# Side-chain replacements in a nanobody designed against RimM

The target was ribosome maturation factor RimM from Gammaproteobacteria.

Target sequence: MVADEILVGKISSVFGIKGWVKVFSYTQPREQIFNYTPWFLAKKDGGLKSIQVLDSRKQGKSLVARLEGIETRQQAEALIGAQIKIQRSQLPPLEPGEYYWHDLIGLKVEDLSHRSLGRIAEMMETGANDVMIVRDEGREMLIPWIRDQVVKKVDLAAGKVQVDWDPEY

Starting nanobody, numbered sequentially rather than by an antibody scheme: QVQLQESGGGLVQAGGSLRLSCAASGNSSRPFYWGWYRQAPGKEREFVAGIYGPFPQYADSVKGRFTISRDNAKNTVYLQMNSLKPEDTAVYYCAAIDFRGRPLYWGQGTQVTVSS

Backbone model:
Amino acid sequence: MVADEILVGKISSVFGIKGWVKVFSYTQPREQIFNYTPWFLAKKDGGLKSIQVLDSRKQGKSLVARLEGIETRQQAEALIGAQIKIQRSQLPPLEPGEYYWHDLIGLKVEDLSHRSLGRIAEMMETGANDVMIVRDEGREMLIPWIRDQVVKKVDLAAGKVQVDWDPEY
Amino acid sequence: QVQLQESGGGLVQAGGSLRLSCAASGNSSRPFYWGWYRQAPGKEREFVAGIYGPFPQYADSVKGRFTISRDNAKNTVYLQMNSLKPEDTAVYYCAAIDFRGRPLYWGQGTQVTVSS
Repeated sequence: MVADEILVGKISSVFGIKGWVKVFSYTQPREQIFNYTPWFLAKKDGGLKSIQVLDSRKQGKSLVARLEGIETRQQAEALIGAQIKIQRSQLPPLEPGEYYWHDLIGLKVEDLSHRSLGRIAEMMETGANDVMIVRDEGREMLIPWIRDQVVKKVDLAAGKVQVDWDPEY
Repeated sequence: QVQLQESGGGLVQAGGSLRLSCAASGNSSRPFYWGWYRQAPGKEREFVAGIYGPFPQYADSVKGRFTISRDNAKNTVYLQMNSLKPEDTAVYYCAAIDFRGRPLYWGQGTQVTVSS
């Protein structure tokens, strides 16, 4: 049960004098982070503090939130730099064959002969299928995430993905 | 840097056909991905068709009517548009990613107008 927690943002600064904080979101869209309540704020020692988001909004180009128990600027300042995590159970359920990018990063990529092509380092969008960037010893390869045609098997438990892809394509 | 030039747009009657082309030039490499996107007035740009290597992908709205293909020797992608409908009226944009490339490179667009 490794990685039951998912990093979705951080507290970037304070906003005002009543304990509001500015939030840097890693979600798409950025505002989606406010739909995952409660948040778990990561302490420097690796502990997590559960905290409810009591209110939130866009403020110009910034995202701001009011947090449970944080009522003064001094209290908000103590949270600057804290990572915002959620539990996996807080994510919406996915349709069969769908995967969160968080679950795909780091998987070993093998061809049909079980030869390693490297590991998924990044995912990117094209508006069509997603594309995995597979890295092996400084080399990068782009492989489209096309289920059944290219991606043949996804085994999250074994940490592997099997693909039918020709680097010459 | 990749430069993309679309061609083949124009006015056509409903039920008719057009073939769009997009050629890559400049310091281009063979693109990993080619895509066609379209934007009607007052609407957001939407995906139409794309191709990764030999694998085409289509938006549901054009499946069975449009065909994407590529010619690597000419560094060109095509969009064959059949059974055109007035709702296909839009500016069509070509886009590409090379094997090392970010961002998605865009053409300037070509107008397709489908009349009744």

None of these binders was made or assayed, and all structures and binding effects are predictions.

## The CDR1 and CDR2 contact surface

Replacing F with L at position 32 yielded a binder predicted to grip the target less firmly than its parent, meaning the best design so far, here the starting one. In CDR1, F32 had rested against a hydrophobic patch formed by target V131, L142, I143, P144 and W165. The variant could not be placed with confidence, perhaps because leucine covered that patch less well than a flat ring.

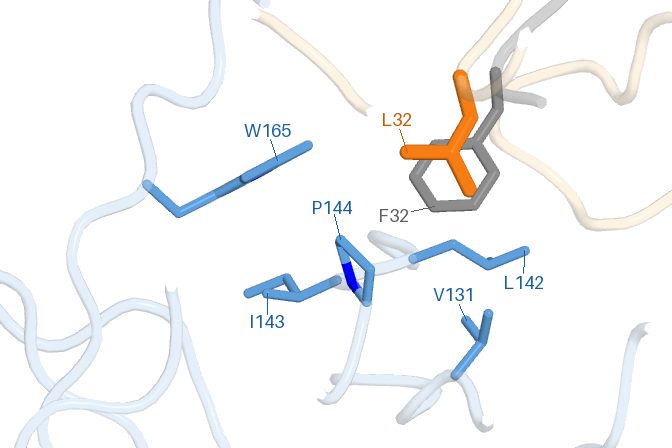
F to L at position 32 beside target V131, L142, P144 and W165, with the old side chain gray, the new one orange and target residues blue. These views use one predicted model apiece and draw its polar contacts as dashes; the description keeps to bonds found in a majority of the models.

The second variant combined Y to M at position 52, F to P at position 55 and F to Y at position 99, and predicted binding moved downward. In CDR2, Y52 had hydrogen-bonded to target T126 and the N129 backbone, while F55 lay against target I146, Q149, V150 and W165. F99, in CDR3, had only grazed the target. No reliable pose emerged. Losing both CDR2 rings may have mattered, but the replacements could not be judged separately.

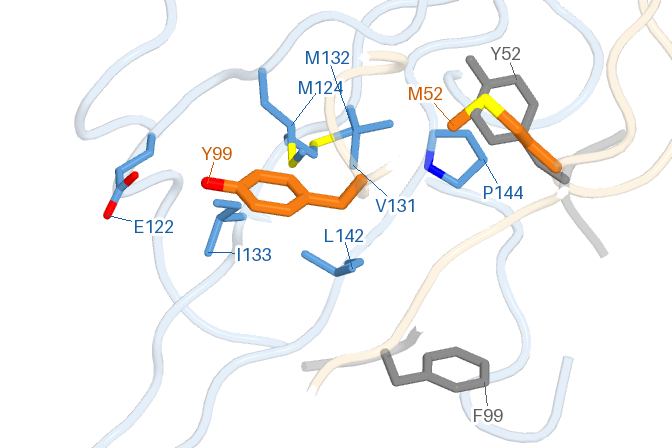
Y to M at position 52 and F to Y at position 99, laid onto the parent's pose near target M124, V131, L142 and P144.

The variant with Y to F at position 52 alone probably bound better, according to the prediction, and became the parent. Without the hydroxyl, the hydrogen bonds disappeared, but the ring still met target A128, N129, V131, P144 and I146 and now packed against T126. Binder R102 lost its contact with target M124. This largely nonpolar site apparently suited a plain ring, possibly because the hydrogen bonds had not repaid the cost of removing water from the hydroxyl.

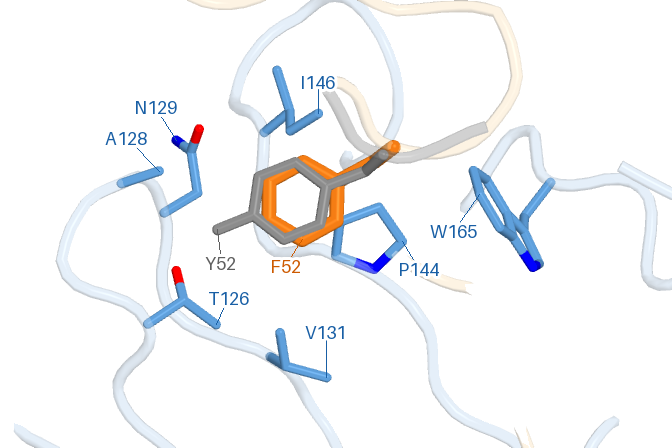
Y to F at position 52 among target T126, A128, N129, V131, P144 and I146.

## CDR3 and the hydrophobic patch

What I to L at position 97 did to predicted binding was reduce it sharply. This CDR3 residue had only brushed target M124, T126 and L142, yet the variant had no dependable pose. Such light contacts did not explain the loss, although isoleucine's branching near the backbone may have supported the loop.

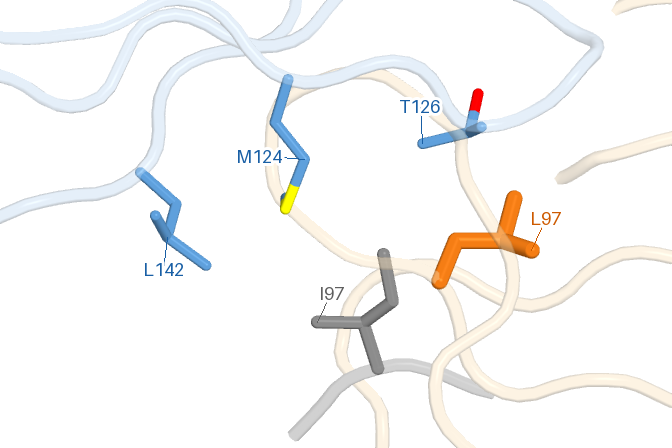
I to L at position 97, laid onto the parent's pose near target M124, T126 and L142.

For F to L at position 32 with D to S at position 98 and F to W at position 99, the computed effect was strongly unfavorable. Binder D98 and F99 had made only glancing contact with target L142 and Y169, respectively, whereas F32 had covered the hydrophobic patch. The variant's placement was uncertain, and the CDR3 replacements could not be separated from the loss of that ring.

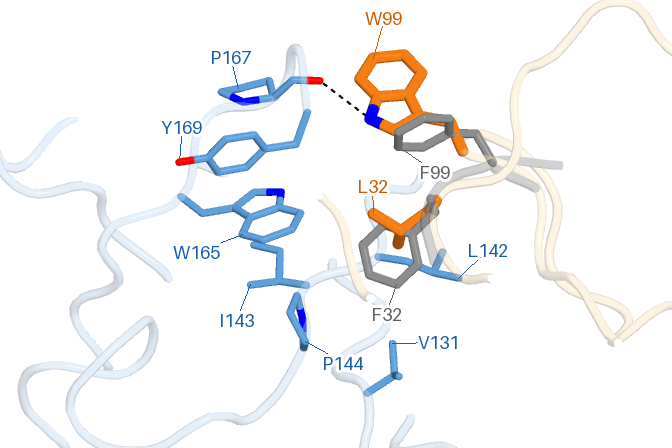
F to L at position 32 and F to W at position 99 near target V131, L142, W165 and Y169.

Combining F to Y at position 32, F to V at position 55 and Q to T at position 57 yielded a binder expected to hold the target far less firmly. A hydroxyl was added to the ring on the hydrophobic patch, and two CDR2 side chains were shortened, including Q57, which had lain against target N129 and I146. With no trustworthy pose, any of these could have been responsible.

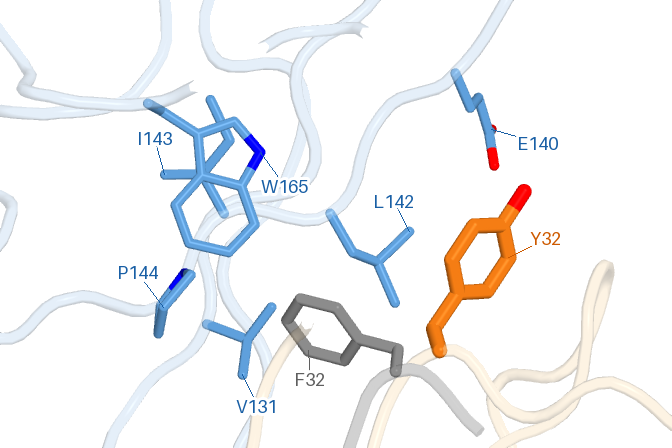
F to Y at position 32 near target V131, E140, L142, P144 and W165.

When F to L at position 32 was tried alone in the current parent, predicted binding went steeply downward. Again a confident pose was lost along with the ring's contacts to target V131, L142, I143, P144 and W165. This replacement alone could therefore have accounted for the result of the fifth variant.

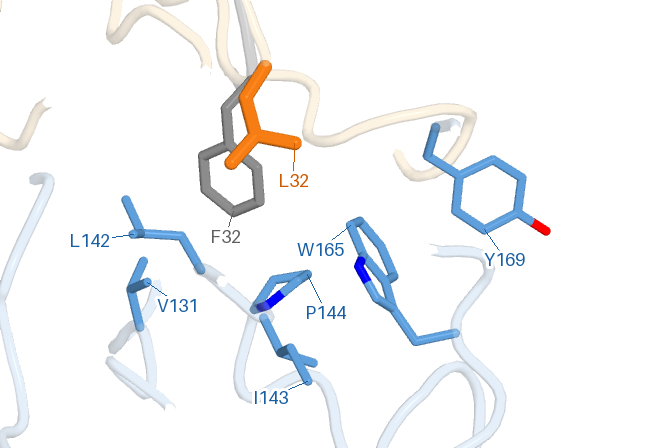
F to L at position 32 near target V131, L142, P144, W165 and Y169.

## Polar contacts and the rim

The variant with R to K at position 102 probably bound about as well as the parent in the model, and was not kept. In CDR3, R102 had formed salt bridges with target E122 and E140 and packed against I133, but also lay near the like charge of target R135. Lysine made no persistent contact, suggesting that these interactions had contributed little on balance.

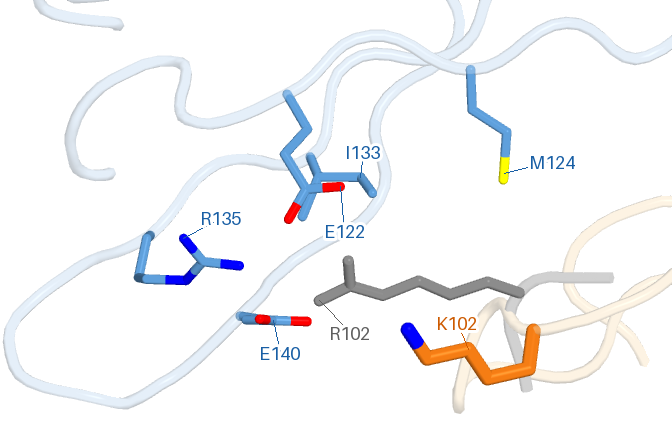
R to K at position 102 near target E122, I133, R135 and E140.

What R to D at position 30, P to Y at position 54 and Q to Y at position 57 together did to computed binding was reduce it greatly. In CDR1, R30 had hydrogen-bonded to the backbone of target E168 and Y169; in CDR2, P54 had rested on Y169 and Q57 on N129 and I146. No convincing pose remained. Aspartate near the acidic target E168 and crowding by the tyrosines were both plausible causes, but neither was isolated.

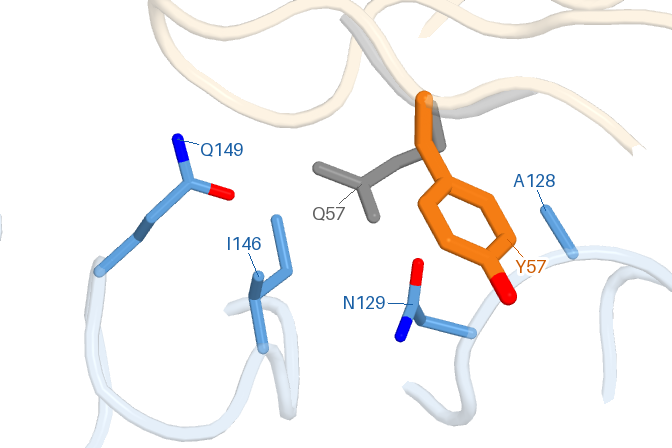
Q to Y at position 57, laid onto the parent's pose near target A128, N129, I146 and Q149.

The predicted effect of L to M at position 104 was favorable, and this variant became the parent. Leucine at this CDR3 position had scarcely reached target T126, whereas methionine packed against it. The longer, more flexible side chain presumably closed a small gap beside that target loop.

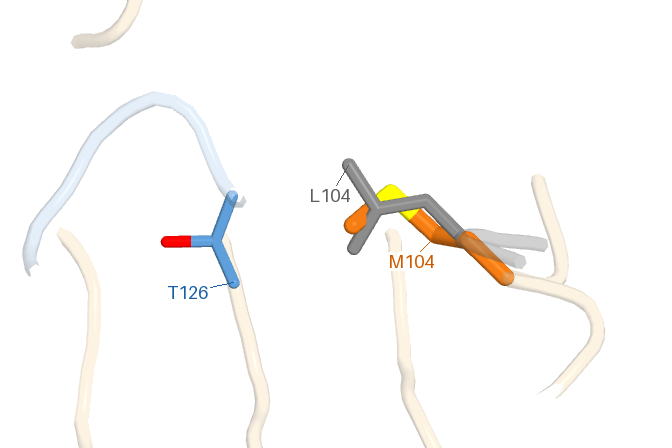
L to M at position 104 beside target T126.

## CDR2, CDR3 and their target neighbors

F to I at position 55, F to A at position 99 and G to D at position 101 yielded a binder predicted to grip more firmly, and all three were carried forward. I55 kept contact with target I146 and Q149 but gave up V150 and W165. A99 still grazed target L142, no longer reaching P167 or Y169, and D101 made no lasting contact where glycine had brushed L142. The reduced contacts did not explain the gain, and no single replacement could be credited, but neither ring was indispensable.

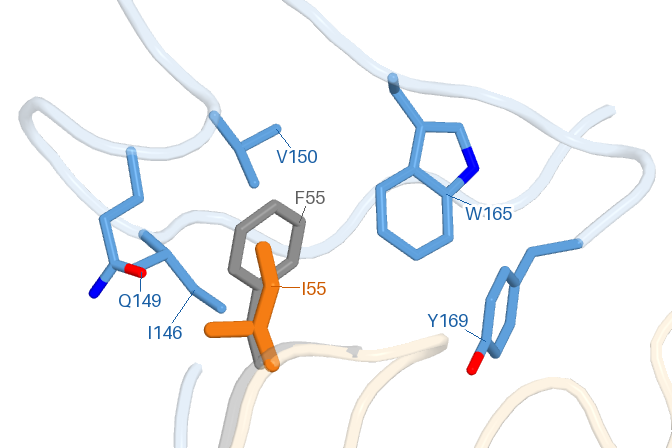
F to I at position 55 near target I146, Q149, V150 and W165.

With R to K at position 102 repeated in this parent, computed binding moved in neither direction, and arginine stayed. This time lysine kept the salt bridge to target E140 and the contact with I133, gained L142 and lacked the bridge to E122. Either basic residue appeared adequate.

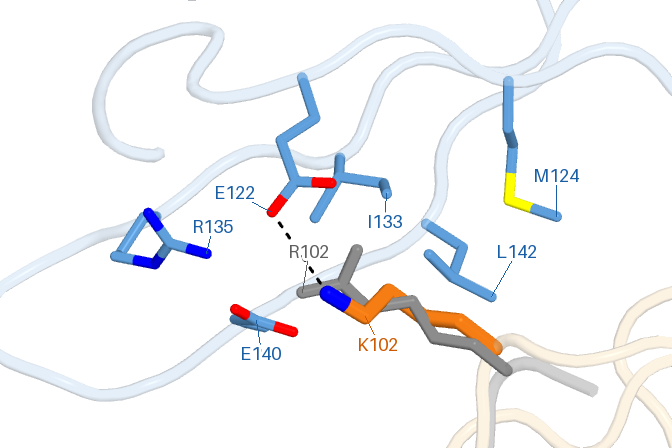
R to K at position 102 near target E122, I133, E140 and L142.

The variant with G to V at position 53 probably bound far worse, by prediction. This CDR2 glycine had lightly touched target W165 and Y169, and valine grazed only W165. Binder Q57 lost target N129, while R102 gained L142. These small shifts hardly explained the loss, but the loop may have needed the compactness or backbone freedom of glycine.

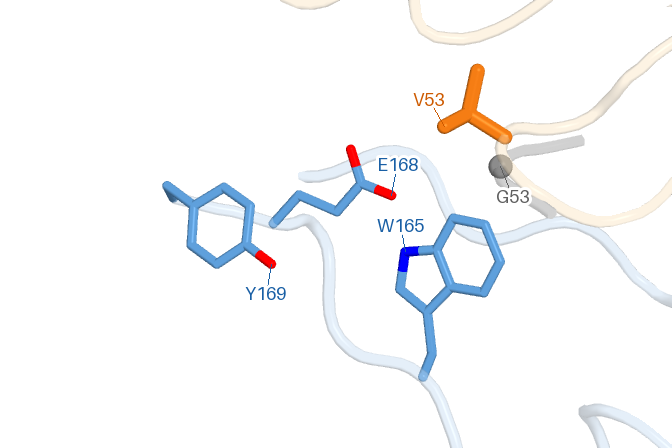
G to V at position 53 near target W165, E168 and Y169.

What D to T at position 101 did to modelled binding was essentially nothing, so aspartate was retained. Neither side chain held a stable contact with the target, suggesting that the negative charge here was not behind the earlier gain.

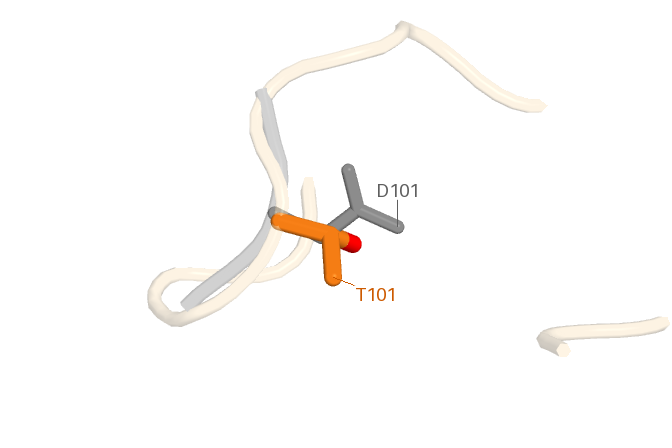
D to T at position 101, with no target residue close enough to be drawn.

## The CDR1 loop

The predicted effect of F to M at position 32 was strongly unfavorable. Methionine left the hydrophobic patch and lay against target Y169. Binder F52 gained target L142 and W165 while losing T126, A128 and N129, as though it had shifted toward the vacated space. Like leucine, methionine offered hydrophobicity without the ring shape that this site seemed to require.

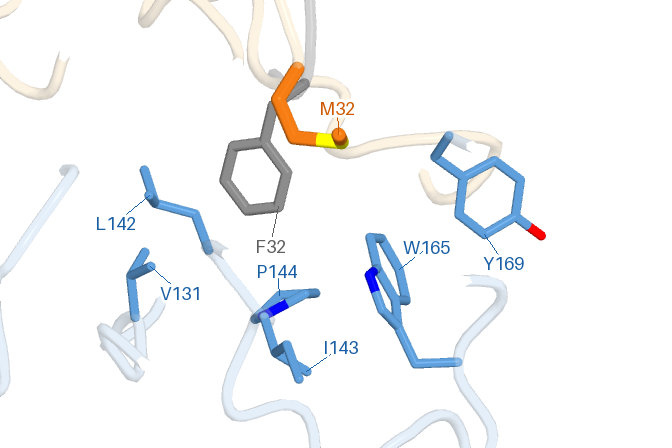
F to M at position 32 near target V131, L142, P144, W165 and Y169.

S to T at position 28 yielded a binder expected to grip about as firmly as the parent, and it was not adopted. Neither residue engaged the target consistently, so the added methyl group presumably had nothing to pack against.

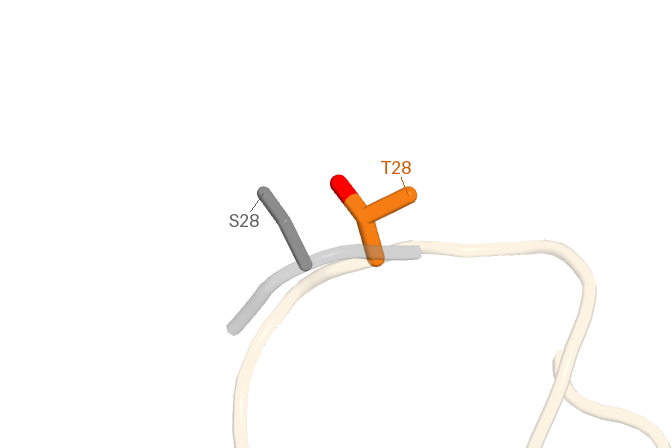
S to T at position 28, with no target residue close enough to be drawn.

## What RimM favored in a binder

The best design was the eleventh variant, carrying F52, I55, A99, D101 and M104. It was predicted to bind far better than the start, with moderate confidence in its interface.

Final sequence: QVQLQESGGGLVQAGGSLRLSCAASGNSSRPFYWGWYRQAPGKEREFVAGIFGPIPQYADSVKGRFTISRDNAKNTVYLQMNSLKPEDTAVYYCAAIDARDRPMYWGQGTQVTVSS

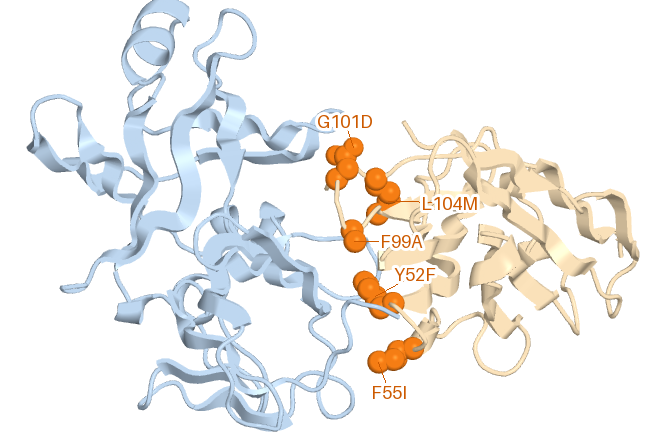
The whole final complex, with the target pale blue, the binder pale orange and side chains that differ from the start as orange spheres.

The predictions favored two phenylalanines at the center of the binder's interface: F32 on the patch around target V131, L142, P144 and W165, and F52, without a hydroxyl, between target T126 and I146. They also favored methionine at position 104 reaching target T126. Binder Y33, Y37 and F47 met the same target loop, at T126 to A128, but were never varied. R30, which hydrogen-bonded to the backbone of target E168 and Y169, was never varied alone.

The periphery of the binder appeared more permissive. Position 102 accepted either arginine or lysine near the target's glutamates, positions 28 and 101 tolerated threonine, and I55 and A99 were accepted as part of a combination. The predictions argued against leucine or methionine at position 32, valine for G53 and leucine for I97. The latter two showed that a residue with little target contact could still be costly to replace.